# Reading a nanobody interface on the flagellar chaperone FliS

The most distinctive residue of this site is a tryptophan near the end of the target chain. It sits among leucines, a valine and a cysteine on packed helices, with acidic residues around the edges. The target is FliS, the flagellar secretion chaperone, from Rhodospirillales. Proteins of this family bind flagellin before its export.

Target sequence: MAMDATPLRSEELLSLPPSRLVVTLYDETIGALRASIQAIHRKDIEARCNAVNSASELLATLYLCLDHEQGGEVADNLGRLYSFLIPRLQRINVYNDVETAEDAIRLLLPLRDSWHELDRQIEAGSPVSPAA

The binder is a nanobody, whose loops CDR1, CDR2 and CDR3 usually do most of the contacting.

Starting nanobody: QVKLQESGGGLVQPGGSLRLSCASSVPIFVLLAMGWYRQAPGKQRELVAGIIFARRTGYADSVKGRFTISRDDAKNTVFLQMNSLTTEDTAVYYCNAARLRGGKVTQYWGQGTQVTVSS

Computed backbone of the complex, before any changes:
Amino acid sequence: MAMDATPLRSEELLSLPPSRLVVTLYDETIGALRASIQAIHRKDIEARCNAVNSASELLATLYLCLDHEQGGEVADNLGRLYSFLIPRLQRINVYNDVETAEDAIRLLLPLRDSWHELDRQIEAGSPVSPAA
Amino acid sequence: QVKLQESGGGLVQPGGSLRLSCASSVPIFVLLAMGWYRQAPGKQRELVAGIIFARRTGYADSVKGRFTISRDDAKNTVFLQMNSLTTEDTAVYYCNAARLRGGKVTQYWGQGTQVTVSS
């Protein structure tokens, strides 16, 4: 991925279409989980803890942003997933549990890809609306 | 629906300070992004400062070091502290927020507040 080692600056994120922000949240969450794995291999406790904290905060952001009133079963399923993952990430800190981080990535990647495909379809199928 | 209400604009001398407020009808932590844009007469609207993912801040180069964005979660309010103002900062300042709803992101704008920096 072209930007996998360097997250976008906040100014750059503010310039993207807002639909891209959800994909960015997923990418940063997955990136933080990958960073926790690398930190475990390096025996870097501070980096591991920072990465797990970042992943947890990003997942909490996704959870809090869910609109259950209008999202139906999909929003409920995502809420169950996020509420399952958030407390489970502590196993990474307590046990240096690479498998928990890898499992979380496996669950999040297909969702990230689904959001990315939806964002791509919106750009391709719906010309940019007049400025509001 | 998110409603945004700006306040704190006015007339100030060069070198002075102002603090803008944007009250949100929803808690700040449910918003993907929230921030300030400005538009001077005859110019395009431009980013001034923003908070992304409830914690990361960004600033336009022209205001770095002079302006500070902050939040008060108990009041659902975001602030823009503007110090060392110059006449080039004269503009209408708009609050903006982005929220995820039903699988898409929607933007909301306030009505704007005038800031005038003049001797």

Numbering is sequential along each chain, not a standard antibody scheme. The tryptophan is target Trp115. Near it lie target Val22, Cys65, Val74 and Leu118, while target Glu11, Glu28, Glu57 and Asp67 supply negative charge.

All structures here are modelled, and each verdict on binding is a computed estimate drawn from the modelled interface, not a measurement. "The reference" means the best design so far. The starting nanobody is the first reference, and the model could not place it reliably on the target.

## CDR2 and the CDR3 loop

The first design carried G50F, at the start of CDR2. It was expected to be a weaker binder than the reference, which stayed in place. Glycine has no side chain and phenylalanine has a large aromatic one, so crowding is a possible reason. Neither version was placed reliably, so the contacts can't confirm it.

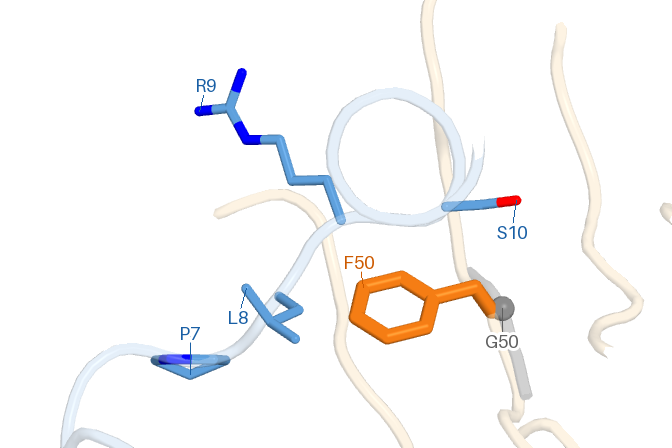
Close-up of G50F, old side chain gray, new one orange and target residues blue, with the old binder laid onto the new pose near target Pro7, Leu8, Arg9 and Ser10. Throughout, dashed lines are the polar contacts of just the one model drawn; the text counts only contacts that most of the models share.

R56V, further along CDR2, swapped a long positive side chain for a small greasy one. Predicted affinity was lower, and the edit was dropped. The site has several acidic residues, so losing a positive charge may have hurt, but again there was no dependable placement to check.

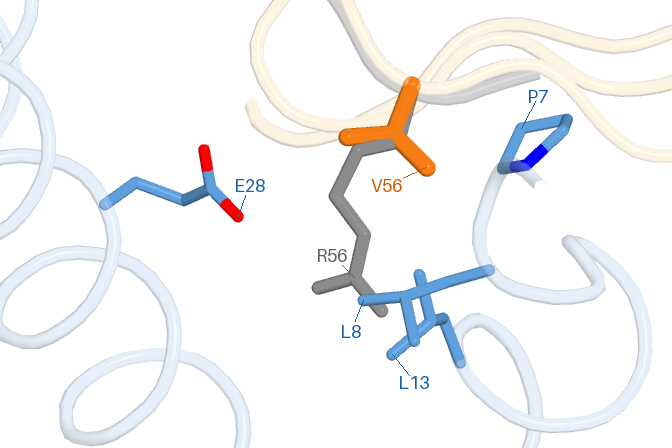
Close-up of R56V, with the old binder laid onto the new pose and target Pro7, Leu8, Leu13 and Glu28 drawn.

G102Q moved to CDR3. This design was also predicted to bind less well than the reference, so Gly102 was kept. Glycine allows backbone shapes that other residues resist, which may matter in this loop. With both versions poorly placed, that remains a guess.

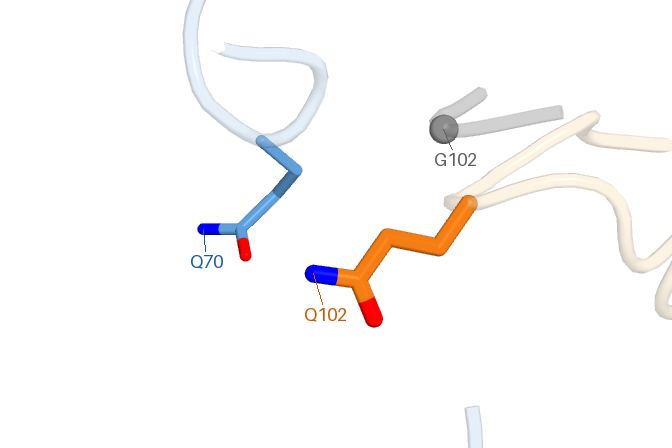
Close-up of G102Q, with target Gln70 drawn.

I52T returned to CDR2, trading an oily side chain for a smaller, more polar one. The design was expected to be a weaker binder, and Ile52 stayed. Loss of greasy surface is a plausible cause on such a leucine-rich target, though no trustworthy contacts were available on either side.

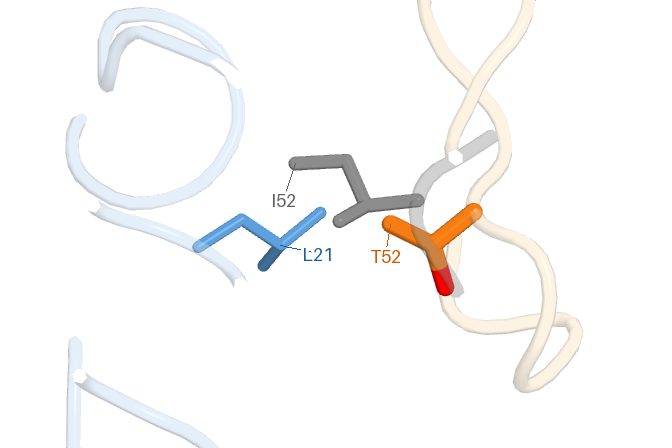
Close-up of I52T, with the old binder laid onto the new pose and target Leu21 drawn.

L100I, in CDR3, kept the size and greasiness of the side chain but moved its branch closer to the backbone. Predicted affinity was higher, and this design became the reference. The model now placed the loop, with Ile100 packed against target Val22, Cys65 and Trp115. The change of shape probably suits that pocket better, since little else about the residue differs.

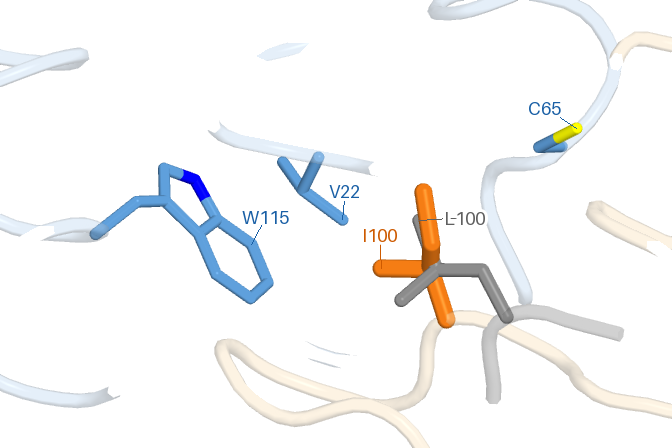
Close-up of L100I, with target Val22, Cys65 and Trp115 drawn.

## CDR1 and the far end of CDR2

A33P, in CDR1, was tried on the new reference and was expected to be a much weaker binder, so it was discarded. Ala33 had only grazed target Leu21, and with proline the reliable placement disappeared. So small a contact can't account for so large a drop. Proline stiffens the backbone, and a disturbed loop is the likelier explanation.

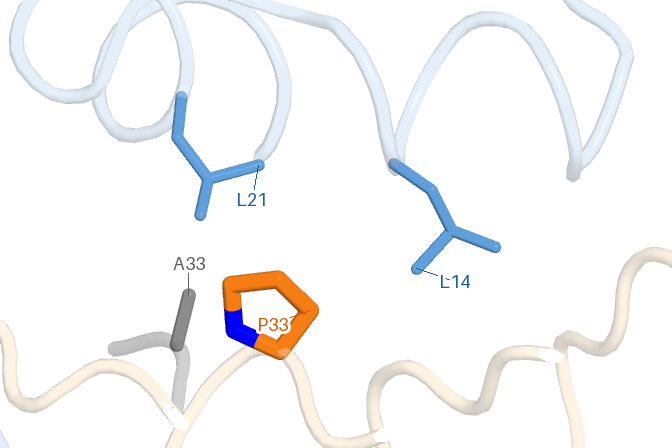
Close-up of A33P, with target Leu14 and Leu21 drawn.

F29Y, also in CDR1, added a hydroxyl group to an aromatic ring. The design was predicted to be a stronger binder and became the reference. Phe29 had rested against target Leu64, and Tyr29 did the same. The listed contacts don't show where the gain came from.

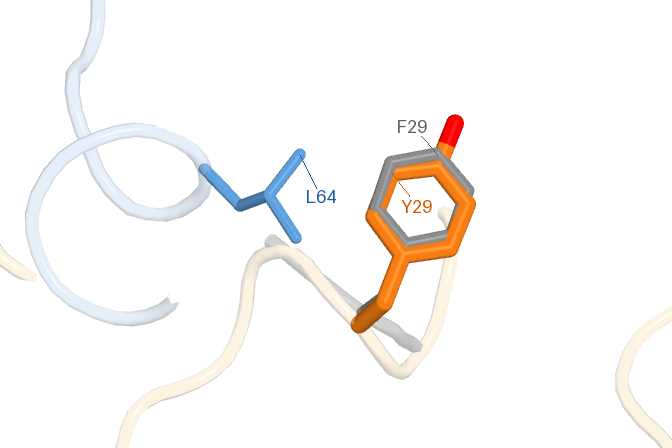
Close-up of F29Y, with target Leu64 drawn.

G58V, at the far end of CDR2, came next. Predicted affinity was far lower, and the reference kept its glycine. Gly58 had lain lightly against target Ser10 and Glu11; with valine there, the model lost its dependable placement. The added bulk probably didn't fit so close to the target.

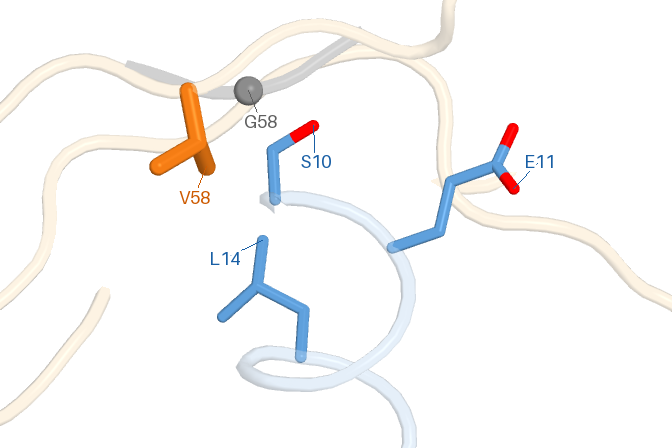
Close-up of G58V, with target Ser10, Glu11 and Leu14 drawn.

## The CDR3 loop, positions 100 to 103

G102D put a negative side chain where the reference had none. The design was expected to be a weaker binder and was not carried forward. Gly102 had made no lasting contact with the target, and Asp102 gained only a light touch on target Gln70. Meanwhile binder Leu47 lost its packing on target Glu11, and binder Ile52 lost its packing on target Ser10. As glutamine had also fared worse here, the loss of glycine itself may matter more than the charge.

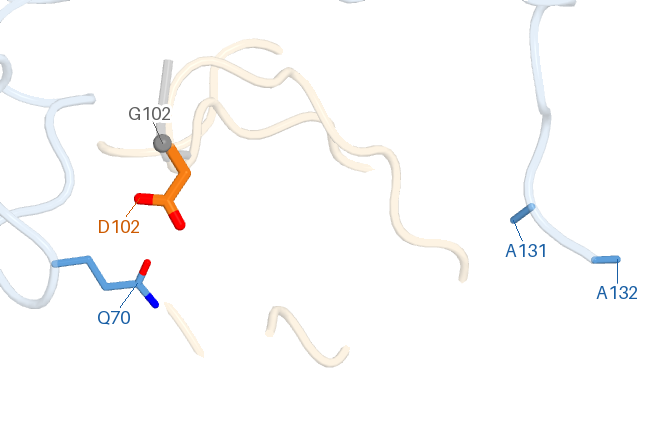
Close-up of G102D, with target Gln70, Ala131 and Ala132 drawn.

I100L reversed the earlier change at position 100, now with Tyr29 present. Predicted affinity was much lower, and Ile100 stayed. The isoleucine had packed against target Val22, Cys65 and Trp115; with leucine, no reliable placement remained. The two side chains are equally greasy, so shape is again the likely difference.

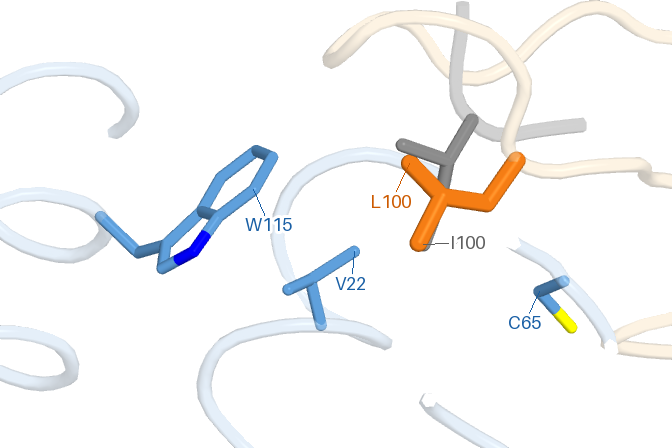
Close-up of I100L, with target Val22, Cys65 and Trp115 drawn.

G103F brought a large aromatic ring to a position that had only brushed target Trp115 and Leu118. This design was expected to be a stronger binder and became the reference. Phe103 packed firmly against both residues and also reached target Val74 and Ser114. In exchange, binder Val105 gave up its contact with target Ser19. The added greasy surface beside the tryptophan probably outweighed that loss.

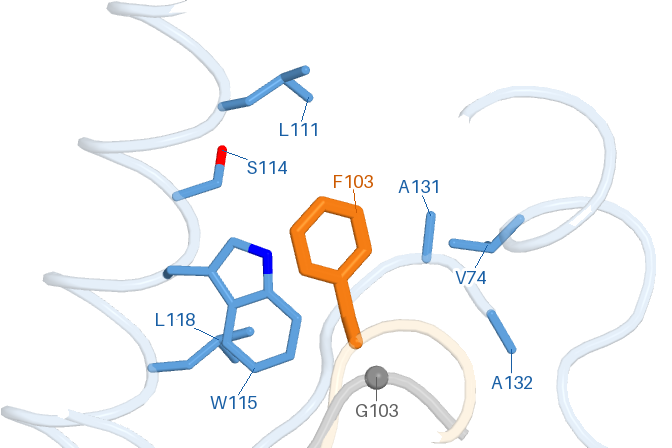
Close-up of G103F, with target Val74, Leu111, Ser114, Trp115, Leu118, Ala131 and Ala132 drawn.

R101T replaced a long charged side chain with a short polar one. Predicted affinity was higher again, and the edit was kept in the new reference. Arg101 had packed on target Asp67 and Gln70 and hydrogen-bonded to Gln70. Thr101 kept the packing but not the bond.

Nearby, the side chain of binder Arg99 gained a hydrogen bond to the backbone of target Leu66. Ile100 gained packing on Leu66 and a backbone-to-backbone hydrogen bond with target Cys65. Two contacts were lost: Ile52 with target Leu13, and Phe103 with target Leu118. The shorter side chain may have let the neighboring residues settle closer.

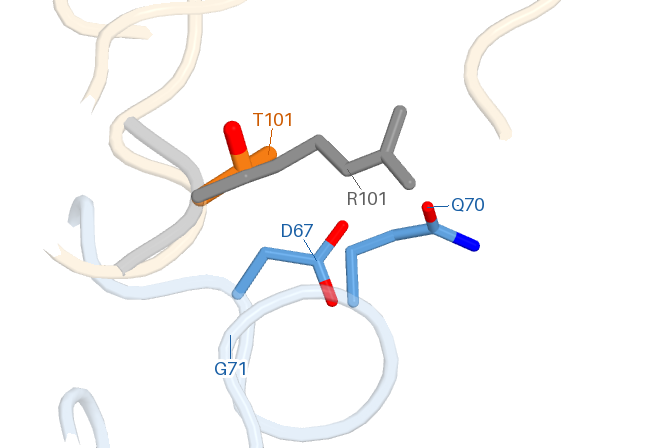
Close-up of R101T, with target Asp67, Gln70 and Gly71 drawn.

## Around Cys65, Asp67 and Trp115

I100R placed a long positive side chain in the greasy pocket. The design was predicted to be a weaker binder, and Ile100 was retained. Of the isoleucine's packing on target Val22, Cys65, Leu66 and Trp115, only the Trp115 contact survived. The backbone hydrogen bonds to Cys65 and Asp67 went too, as did Arg99's contacts with Leu66 and Asp67.

New contacts appeared elsewhere, including a hydrogen bond from the side chain of binder Arg56 to the backbone of target Leu8, but they didn't make up the difference. A charged group is probably a poor match for such oily surroundings.

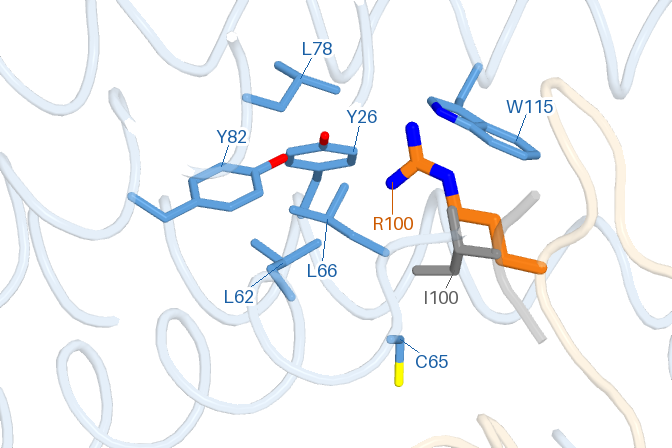
Close-up of I100R, with target Tyr26, Leu62, Cys65, Leu66, Leu78, Tyr82 and Trp115 drawn.

L31F enlarged a CDR1 side chain that only skimmed target Cys65. Predicted affinity was lower, so the reference was unchanged. Phe31 made the same light contact, but Ile100 lost its packing on target Leu66. The larger ring may have nudged the neighboring loop.

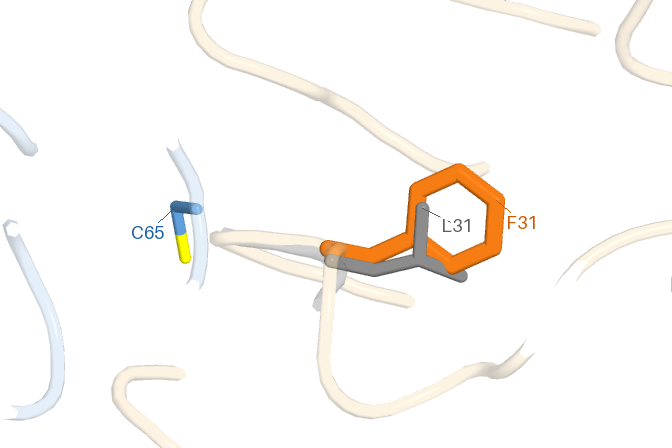
Close-up of L31F, with target Cys65 drawn.

F103L tested a smaller greasy side chain in place of the aromatic ring. It was expected to be a weaker binder, and Phe103 stayed. Leu103 still packed on target Trp115 and picked up Val74, but it lost Ser114, and Ile100 again lost Leu66. New CDR2 contacts with target Leu13, from Ile52 and Phe53, did not compensate. The smaller, non-aromatic side chain probably covers the tryptophan less well.

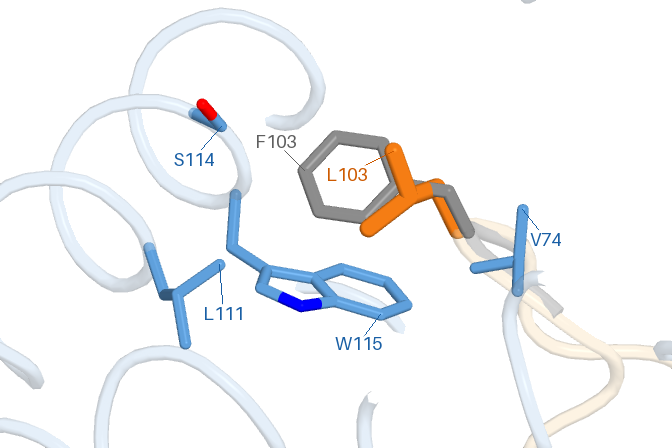
Close-up of F103L, with target Val74, Leu111, Ser114 and Trp115 drawn.

R99E reversed the charge at the start of CDR3. This design was predicted to be a far weaker binder, and it was rejected. Arg99 had formed a salt bridge with target Asp67 and a hydrogen bond to the backbone of Leu66. Glu99 instead put a negative charge close to Asp67, where repulsion is the likely problem. Ile100 also lost its backbone bond to Cys65 and its packing on Leu66, while contacts gained elsewhere did not rescue the design.

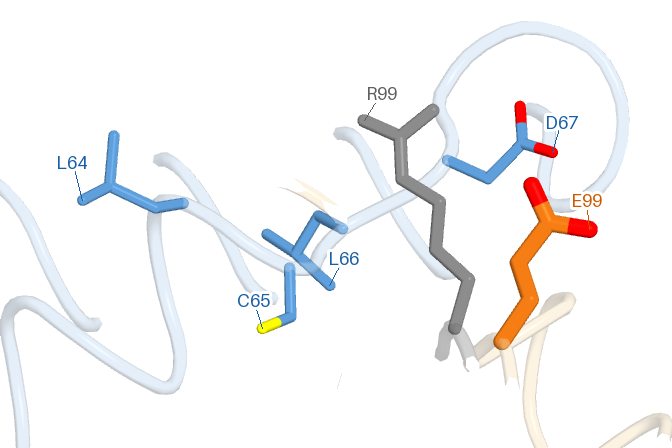
Close-up of R99E, with target Leu64, Cys65, Leu66 and Asp67 drawn.

## The whole complex

The best design overall was the R101T design, which carries F29Y + L100I + R101T + G103F relative to the start. It is expected to be a much stronger binder than the starting nanobody, and the model places it with confidence.

Final sequence: QVKLQESGGGLVQPGGSLRLSCASSVPIYVLLAMGWYRQAPGKQRELVAGIIFARRTGYADSVKGRFTISRDDAKNTVFLQMNSLTTEDTAVYYCNAARITGFKVTQYWGQGTQVTVSS

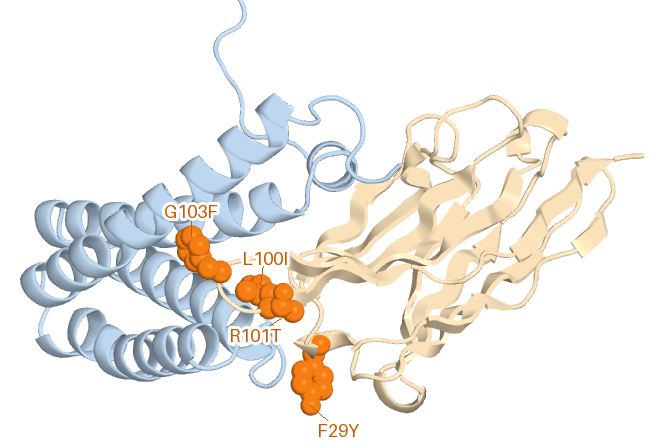
The whole final complex, target pale blue and binder pale orange, with side chains that differ from the start shown as orange spheres.

## What this target wants from a binder

The predictions favor a CDR3 that is greasy in the middle and positive at its start. Position 100 should be isoleucine: leucine was predicted worse in both comparisons, and arginine was worse too. Position 103 favors a large aromatic side chain against Trp115, with phenylalanine ahead of both glycine and leucine. Position 99 needs a positive charge facing Asp67, and a negative one there should be avoided.

Between them, position 101 favors short, polar threonine over arginine, and position 102 favors glycine over glutamine or aspartate.

In CDR1, tyrosine was favored over phenylalanine at position 29, for reasons the contacts leave open. Leu31 and Ala33 are best left alone, and proline at position 33 looks especially costly.

In CDR2, bulk at positions 50 and 58 was disfavored, most strongly at 58. Ile52 was preferred to threonine, and in the final model it packs on target Ser10, Leu14 and Leu21. Arg56 was preferred to valine and pairs with target Glu28. The early tests at positions 50, 52 and 56 lacked a reliable placement, so their causes are less certain. Arg55 with Glu57 and Lys64 with Glu11 also form salt bridges in the final model, but neither binder residue was varied, so their importance is untested.